# Editing a minibinder against a DUF6285 protein

The target is a DUF6285 domain-containing protein from Ruegeria.

Target sequence: MLDSCHGQNLLEIARESLQANIGAGNSKLINLMVINAVGIVERELASREQLTHCSENIAKASGNLSNSELCSSIRAGQFDGDRHLYEALHESTMLNARIFKPPSTK

Starting minibinder: MEKEKFQFFPLGNNIILVMRIDGEYYYGAINAKINTPEEIKKALKEALEIAEKYKKKGKITDADISEIIEKFFEFVAKFQ

Folding the sequences together gives this model.
């Protein structure tokens, strides 16, 4: 079974190769889109333990409800006054934003 | 300003409205996507039903409902 570190190295090499071959016109736009997608995958792989932790925190805060069950319970008022559900949702959203948000560029 | 009074969070095919009022957290669930004008109208209707519920409980005011509408359209603009 391949190590996840090997997959990250492969993606990094692919990204660097595309950056080195950036051309003009539509090719440049396509290459930039691919570089962004590779970057998202790299950050997702690097963050998998944190993503698992966030998922576990939502499950713990919700009492192991599915998304559908959680929404039904929310409509019933079962989580009113529950700060822990907000904290779990917020933490998960912040982590995912870092994974999908490109680095600041000049 | 990371702790806004009203926030919308995507959760799968649903949207969660969180209302932070006097240090307490209140929740509403919206069963809608926001990909078409019809879906946005449904989502807004559900958001307003949640807001009216908590207004009836004395938790939010008419000014708060106006803010919820503003935050809803900010969320729609971010996720279209």
């Amino acid at each position: 079974m391949l190590d996840s570190c090997h997959g990250q190295n492969l993606l990094e090499i692919a990204r660097e190769s595309l950056q080195a071959n950036i051309g003009a016109g539509n090719s440049k736009l396509i290459n930039l889109m691919v570089i962004n997608a590779v970057g998202i995958v790299e950050r997702e792989l690097a963050s998998r333990e944190q993503l698992t932790h966030c998922s576990e925190n939502i499950a713990k805060a919700s009492g192991n409800l599915s998304n559908s069950e959680l929404c039904s319970s929310i409509r019933a008022g079962q989580f009113d006054g529950d700060r822990h559900l907000y904290e779990a949702l917020h933490e998960s959203t912040m982590l995912n934003a870092r994974i999908f948000k490109p680095p600041s560029t000049k | 300003m990371e702790k806004e009074k009203f926030q919308f969070f995507p959760l799968g095919n649903n949207i969660i409205l969180v209302m932070r009022i006097d240090g307490e957290y209140y929740y509403g669930a919206i069963n809608a996507k926001i990909n078409t004008p019809e879906e946005i109208k449904k989502a807004l209707k559900e958001a307003l039903e949640i807001a009216e519920k908590y207004k009836k409980k004395g938790k939010i005011t008419d000014a708060d409902i106006s803010e919820i509408i503003e935050k809803f359209f900010e969320f729609v603009a971010k996720f279209q």

All structures and binding effects described here were predicted by computer, and none was measured.

## 1. Y27M

The first edit replaced Tyr27, on the binder's third strand, with methionine. The tyrosine lay against target Ile74, Phe79, Asp82, Leu85 and Tyr86. It also hydrogen-bonded to the backbone of Asp82 and Tyr86, while its own backbone bonded to target Asp80.

Predicted affinity was lower than for the starting design, which remained the parent. The complex could not be modelled reliably, so the new contacts were unknown. Methionine is hydrophobic, but it probably could not stand in for a rigid ring tipped with a hydroxyl.

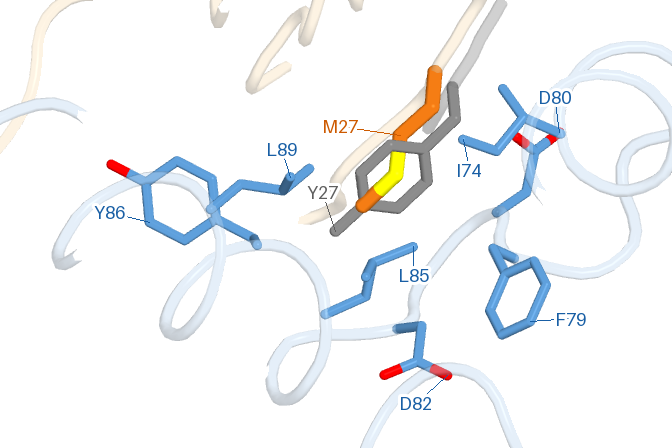
Y27M, with the old side chain in gray, the new one in orange, and target residues including Ile74, Asp82 and Tyr86 in blue. These views use one predicted model apiece and draw its polar contacts as dashes; the description keeps to bonds found in a majority of the models.

## 2. Y27I

Isoleucine was next to replace binder Tyr27 in its niche among target Ile74, Phe79, Leu85 and Tyr86.

This candidate scored far below the parent and was dropped. Again no trustworthy binding geometry emerged. A short, branched side chain presumably lacked the reach and hydrogen bonding of tyrosine, however well it might suit hydrophobic neighbors.

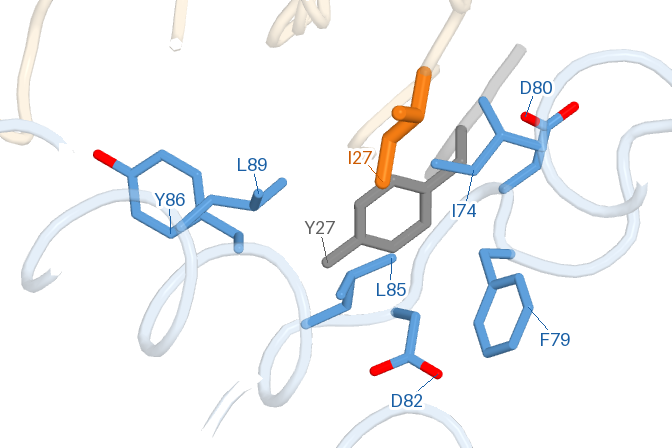
Y27I beside target Ile74, Phe79, Leu85 and Tyr86.

## 3. I16T

Binder Ile16, on the second strand, rested against target Ile74. The edit substituted threonine, which is also branched but smaller and more polar.

Predicted affinity was essentially unchanged, and the parent was retained. Thr16 only grazed target Ile74 and Leu89, while binder Leu11 lost contact with target Asn67 and binder Tyr27 with Ile74. These contacts apparently contributed little.

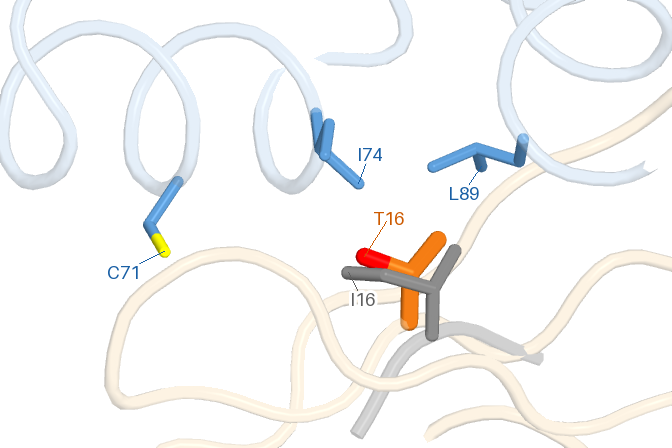
I16T near target Cys71, Ile74 and Leu89.

## 4. Y27R and N31Q

Arginine replaced binder Tyr27, which had bonded to the target backbone and nestled against Ile74 and Leu85. Glutamine replaced Asn31, a binder loop residue that brushed target Arg75.

The pair was expected to reduce affinity greatly and was discarded. The model was too uncertain to assign contacts. Putting a charge among hydrophobic side chains was a plausible cause, though the edits were not tested separately.

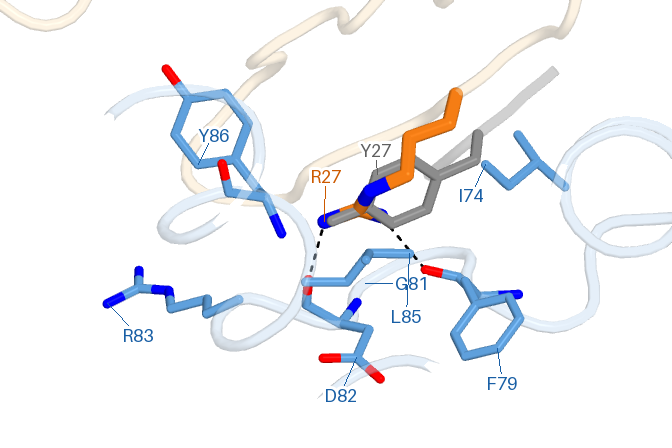
Y27R with target Ile74, Phe79, Asp82, Leu85 and Tyr86.

## 5. Y27S

Serine at binder position 27 preserved a hydroxyl but removed the ring that lay against target Ile74, Phe79, Leu85 and Tyr86.

The candidate scored below the parent and was set aside. Its placement on the target was uncertain. A hydroxyl so close to the binder's backbone probably could not reach tyrosine's partners, and little side chain remained to fill the space.

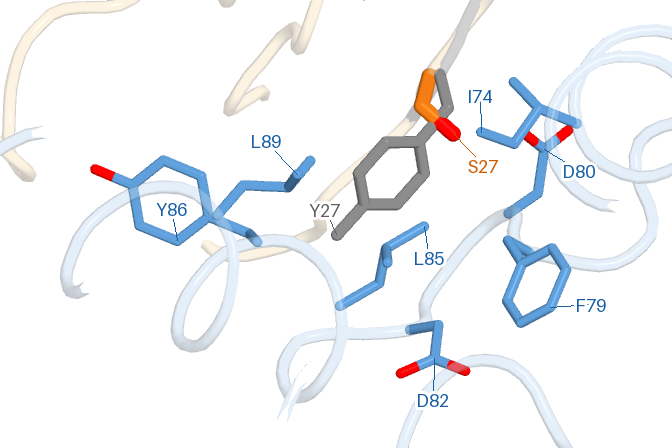
Y27S among target Ile74, Phe79, Asp82, Leu85 and Tyr86.

## 6. R20I

Arg20, on the binder's second strand, had no consistent partner on the target. It became isoleucine.

Predicted affinity was much higher, and this candidate became the parent. Ile20 settled against target Tyr86, as did binder Lys3 and Gln7, while binder Pro10 gained contact with target Thr93. Isoleucine favors strands and offers a nonpolar surface to an aromatic ring, so it may have both steadied the sheet and helped enclose Tyr86.

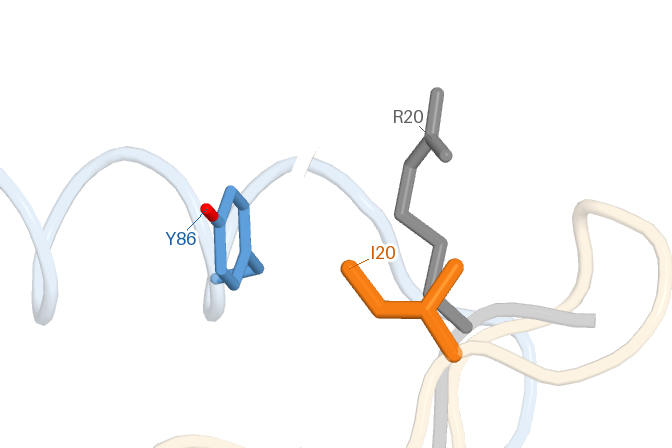
R20I next to target Tyr86.

## 7. S66E

Glutamate replaced Ser66, a residue on the binder's second helix that made no lasting contact with the target.

The candidate scored level with the parent and was not adopted. Glu66 found no partner either, suggesting that the added charge was too remote to matter.

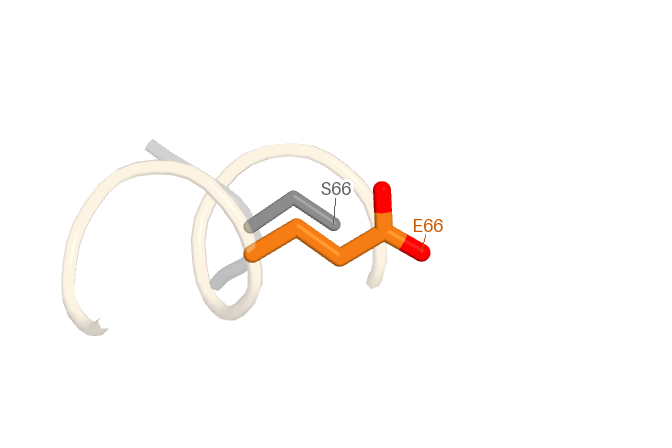
S66E, with no target residue close enough to be drawn.

## 8. K3F and N35L

Both edits made binder loop residues hydrophobic. In the parent, Lys3 leaned on target Tyr86 and formed a salt bridge with target Glu87, whereas Asn35 did not engage the target.

Together they were expected to reduce affinity sharply, so neither was kept. Phe3 and Leu35 made no persistent target contacts. Binder Pro10 and Phe79 also came away from target Thr93, and binder Lys78 from target Ala97. Losing the salt bridge may have mattered, but Leu35 could have shared the blame.

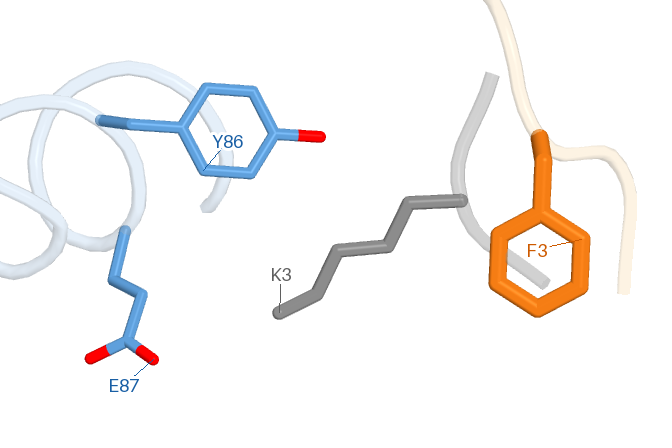
K3F near target Tyr86 and Glu87.

## 9. K53P

Lys53, on the binder's first helix, only skimmed target Arg75 in the parent. It was changed to proline.

Predicted affinity stayed about the same, and the parent stood. Pro53 did not engage the target, binder Ile20 lost contact with target Tyr86, and binder Tyr54 lost its hydrogen bond to target Asp80. Proline often disrupts helices, but this peripheral site seemed to tolerate it. The result also hinted that R20I had helped through more than its direct contact.

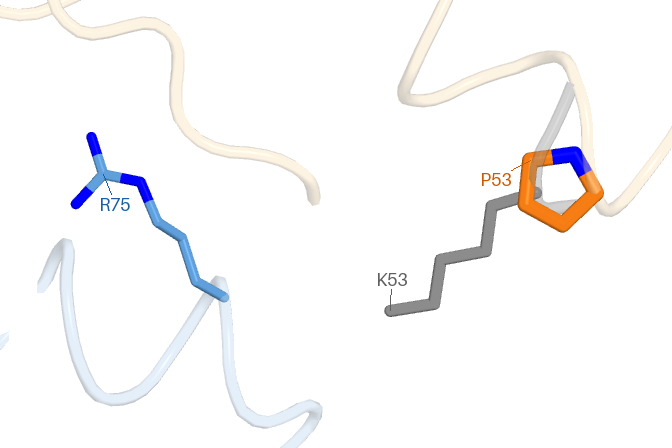
K53P beside target Arg75.

## 10. Y25F

Binder Tyr25, on the third strand, formed a backbone-to-backbone hydrogen bond with target Gly81 and lay against target Arg83 and Tyr86. Phenylalanine removed only its hydroxyl.

This candidate scored below the parent and was not kept. Phe25 preserved those interactions, and binder Tyr27 gained contact with target Asp82. Farther away, binder Pro10 and Phe79 lost target Thr93, and binder Lys78 lost target Ala97. The local contacts did not explain the decline, although a small shift of the whole binder might have.

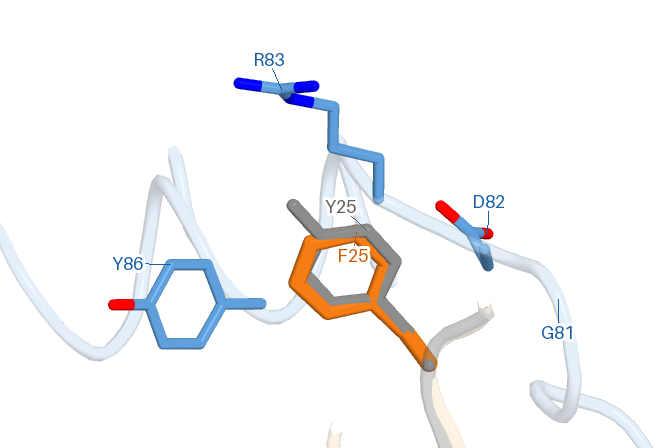
Y25F with target Gly81, Asp82, Arg83 and Tyr86.

## 11. P10L and Y25P

Leucine replaced Pro10, which touched target Thr93 from the binder's first strand. Proline replaced binder Tyr25, the neighbor of target Gly81, Arg83 and Tyr86.

The combination was expected to enhance affinity greatly and became the new parent, with R20I retained. Leu10 made a backbone hydrogen bond to Thr93 and rested against target Asn96. Pro25 kept the backbone bond to Gly81 and fitted against Gly81, Arg83 and Tyr86. Binder Met1 and Glu2 took over from Lys3 and Gln7 in covering Tyr86, though Gln7 still hydrogen-bonded to it. Binder Leu11 reached target Leu89, while the bond from binder Tyr54 to target Asp80 disappeared.

Removing proline at position 10 freed a backbone NH for hydrogen bonding, and adding it at position 25 may have fixed a useful local shape. Neither edit was tested alone, so the credit belonged to the pair.

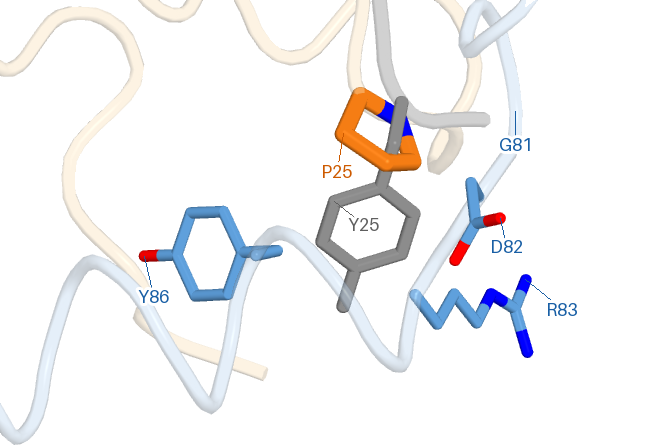
Y25P against target Gly81, Asp82, Arg83 and Tyr86.

## 12. F9V

Phe9, on the binder's first strand, spanned Tyr86, Leu89, His90 and Thr93 along a target helix. It was shortened to valine.

Predicted affinity was much lower, and the edit was rejected. Val9 reached only Leu89, which binder Tyr27 now touched too. Binder Gln7 lost its hydrogen bond to Tyr86, and binder Leu10 lost its hold on target Thr93 and Asn96. The large ring had probably anchored this stretch of strand.

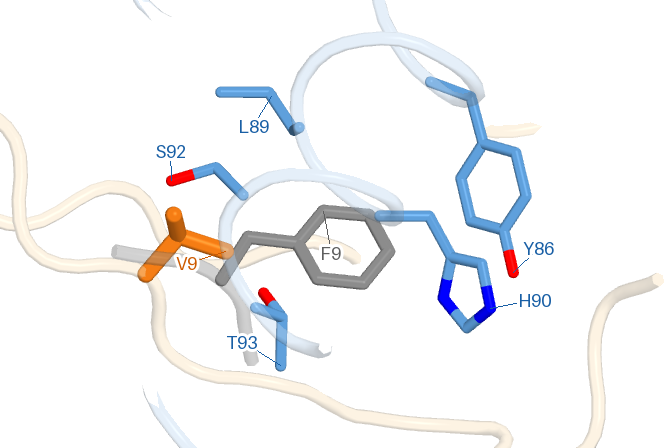
F9V facing target Tyr86, Leu89, His90 and Thr93.

## 13. F9H

Histidine offered a smaller, more polar ring in place of binder Phe9, which covered target Tyr86, Leu89, His90 and Thr93.

The candidate scored below the parent, so phenylalanine stayed. His9 held on to Leu89 and His90 but not Tyr86 or Thr93. The loss was milder than with valine, consistent with a site that preferred a broad, nonpolar ring.

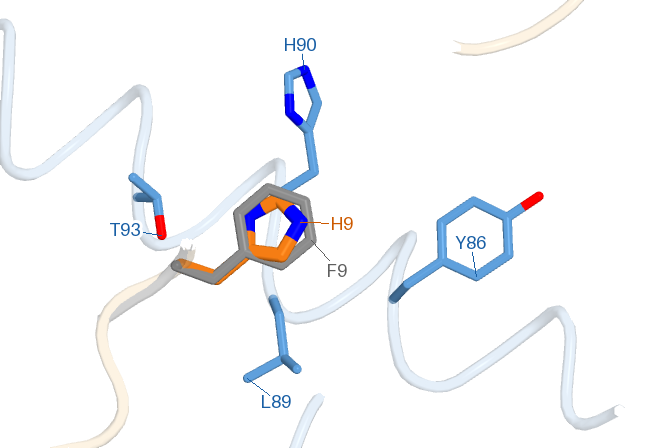
F9H alongside target Tyr86, Leu89, His90 and Thr93.

## 14. N31T and Y54N

Threonine replaced binder loop residue Asn31, which lightly touched target Arg75. Asparagine replaced Tyr54 on the binder's first helix, by now only in glancing contact with target Asp80.

No real change in affinity was predicted, and the parent was kept. Thr31 hydrogen-bonded to Arg75, while Asn54 had no regular partner. Either both changes were minor, as is common at an interface's rim, or they cancelled.

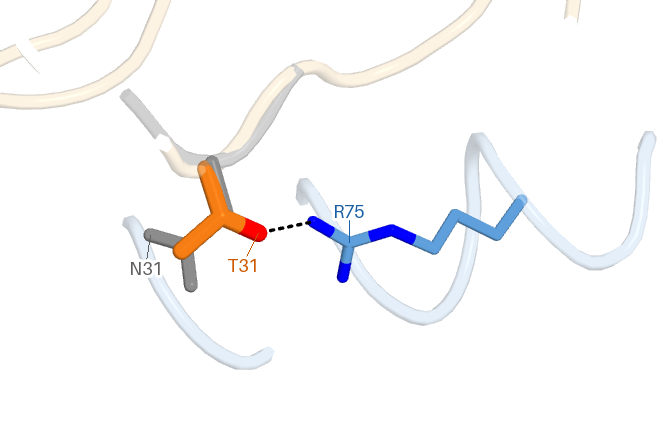
N31T beside target Arg75.

## 15. F8W and Y27N

Tryptophan replaced Phe8, which just reached target Thr93 from the binder's first strand. Asparagine replaced binder Tyr27, still seated against target Ile74, Phe79, Leu85 and Tyr86 and bonded to the target backbone.

This candidate scored far below the parent and was abandoned. Trp8 remained marginal. Asn27 kept the Ile74 contact and the backbone bond to target Asp80, and bonded to the backbone of target Phe79, but lost Leu85, Tyr86 and the bond to Asp82. Binder Ala29 gained a backbone bond to target Arg75, and binder Glu2 lost contact with Tyr86. The earlier results made losing Tyr27 the likelier cause, though Trp8 could not be cleared.

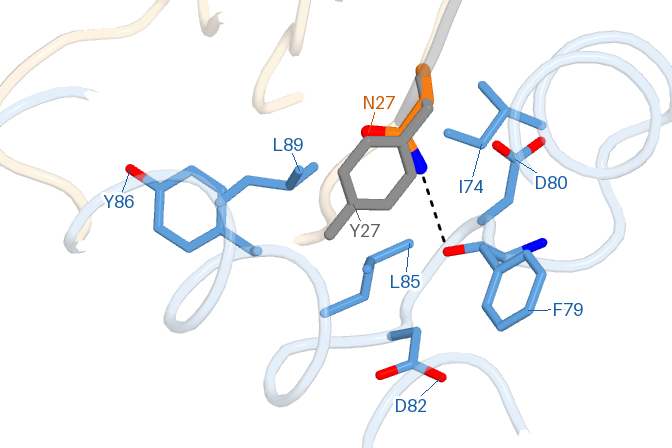
Y27N among target Ile74, Phe79, Asp80, Leu85 and Tyr86.

## 16. L11I and E24D

Leu11, on the binder's first strand, contacted target Ile58, Asn67, Leu70 and Leu89, and became isoleucine. Glu24, on the third strand, formed a salt bridge with target Arg83, and became aspartate.

Predicted affinity was far lower, leaving the parent in place. Asp24 preserved the salt bridge, but Ile11 touched only Leu89. Binder Phe9 lost target Tyr86 and His90, and binder Leu10 lost its backbone bond to target Thr93, although binder Ala29 gained one to target Arg75. Isoleucine branches closer to the backbone than leucine and may have displaced the strand, but the edits were not separated.

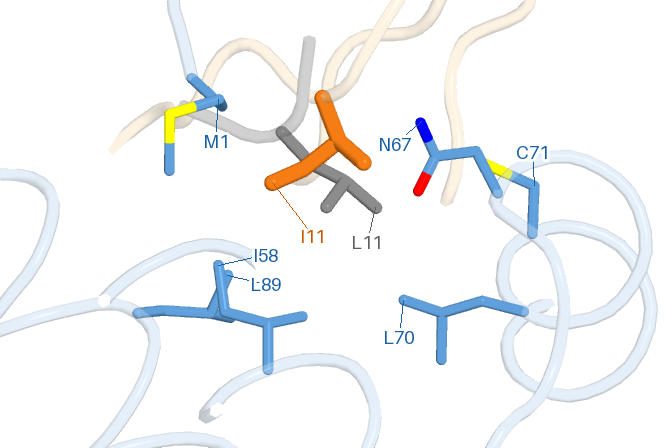
L11I with target Ile58, Asn67, Leu70 and Leu89.

## 17. Q7R and A29L

Arginine replaced Gln7, which hydrogen-bonded to target Tyr86 from the binder's first strand. Leucine replaced Ala29, which sat against target Cys71, Ile74 and Arg75 on the third strand.

The candidate scored about the same as the parent and was not carried forward. Arg7 lay against target Tyr86 and His90 and hydrogen-bonded to both, and binder Leu11 gained Cys71. Leu29 kept Cys71 and Arg75, but both it and binder Tyr27 lost Ile74, and binder Glu2 lost contact with Tyr86. Gains and losses may have balanced.

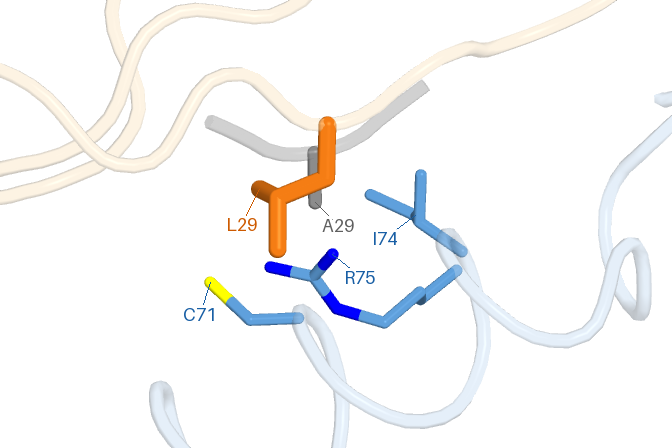
A29L against target Cys71, Ile74 and Arg75.

## What the predictions favor

The best design was candidate 11, carrying P10L, R20I and Y25P. Its interface was modelled with confidence, and its predicted affinity was much higher than that of the starting design.

Final sequence: MEKEKFQFFLLGNNIILVMIIDGEPYYGAINAKINTPEEIKKALKEALEIAEKYKKKGKITDADISEIIEKFFEFVAKFQ

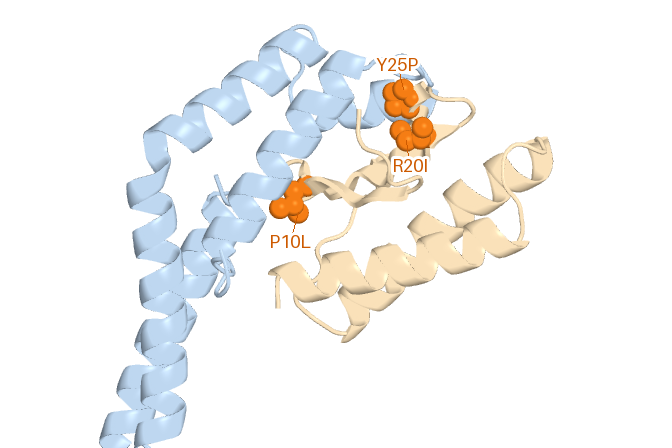
The final complex, with the target in pale blue, the binder in pale orange and the side chains that differ from the start as orange spheres.

The predictions favored a binder sheet that surrounded target Tyr86 and covered the hydrophobic surface formed by Ile74, Leu85 and Leu89. Binder position 27 called for tyrosine, which combined a ring with hydrogen bonds to the target backbone, and every candidate that replaced it scored lower. Position 9 favored phenylalanine's broad nonpolar face, and position 20 favored isoleucine over arginine. Leucine at position 11, reaching toward target Ile58 and Leu70, also appeared worth keeping.

Leu10 and Pro25 were favored as a pair, with backbone hydrogen bonds to target Thr93 and Gly81. An acidic residue at binder position 24 paired with target Arg83, though its removal was never tested.

The main things to avoid were smaller or nonaromatic residues at binder positions 9 and 27. Phenylalanine at position 25 and the combination of Phe3 with Leu35 were also disfavored. The edits tried at binder positions 7, 16, 29, 53, 54 and 66, and threonine at 31, left predicted affinity about the same, even where they added hydrogen bonds.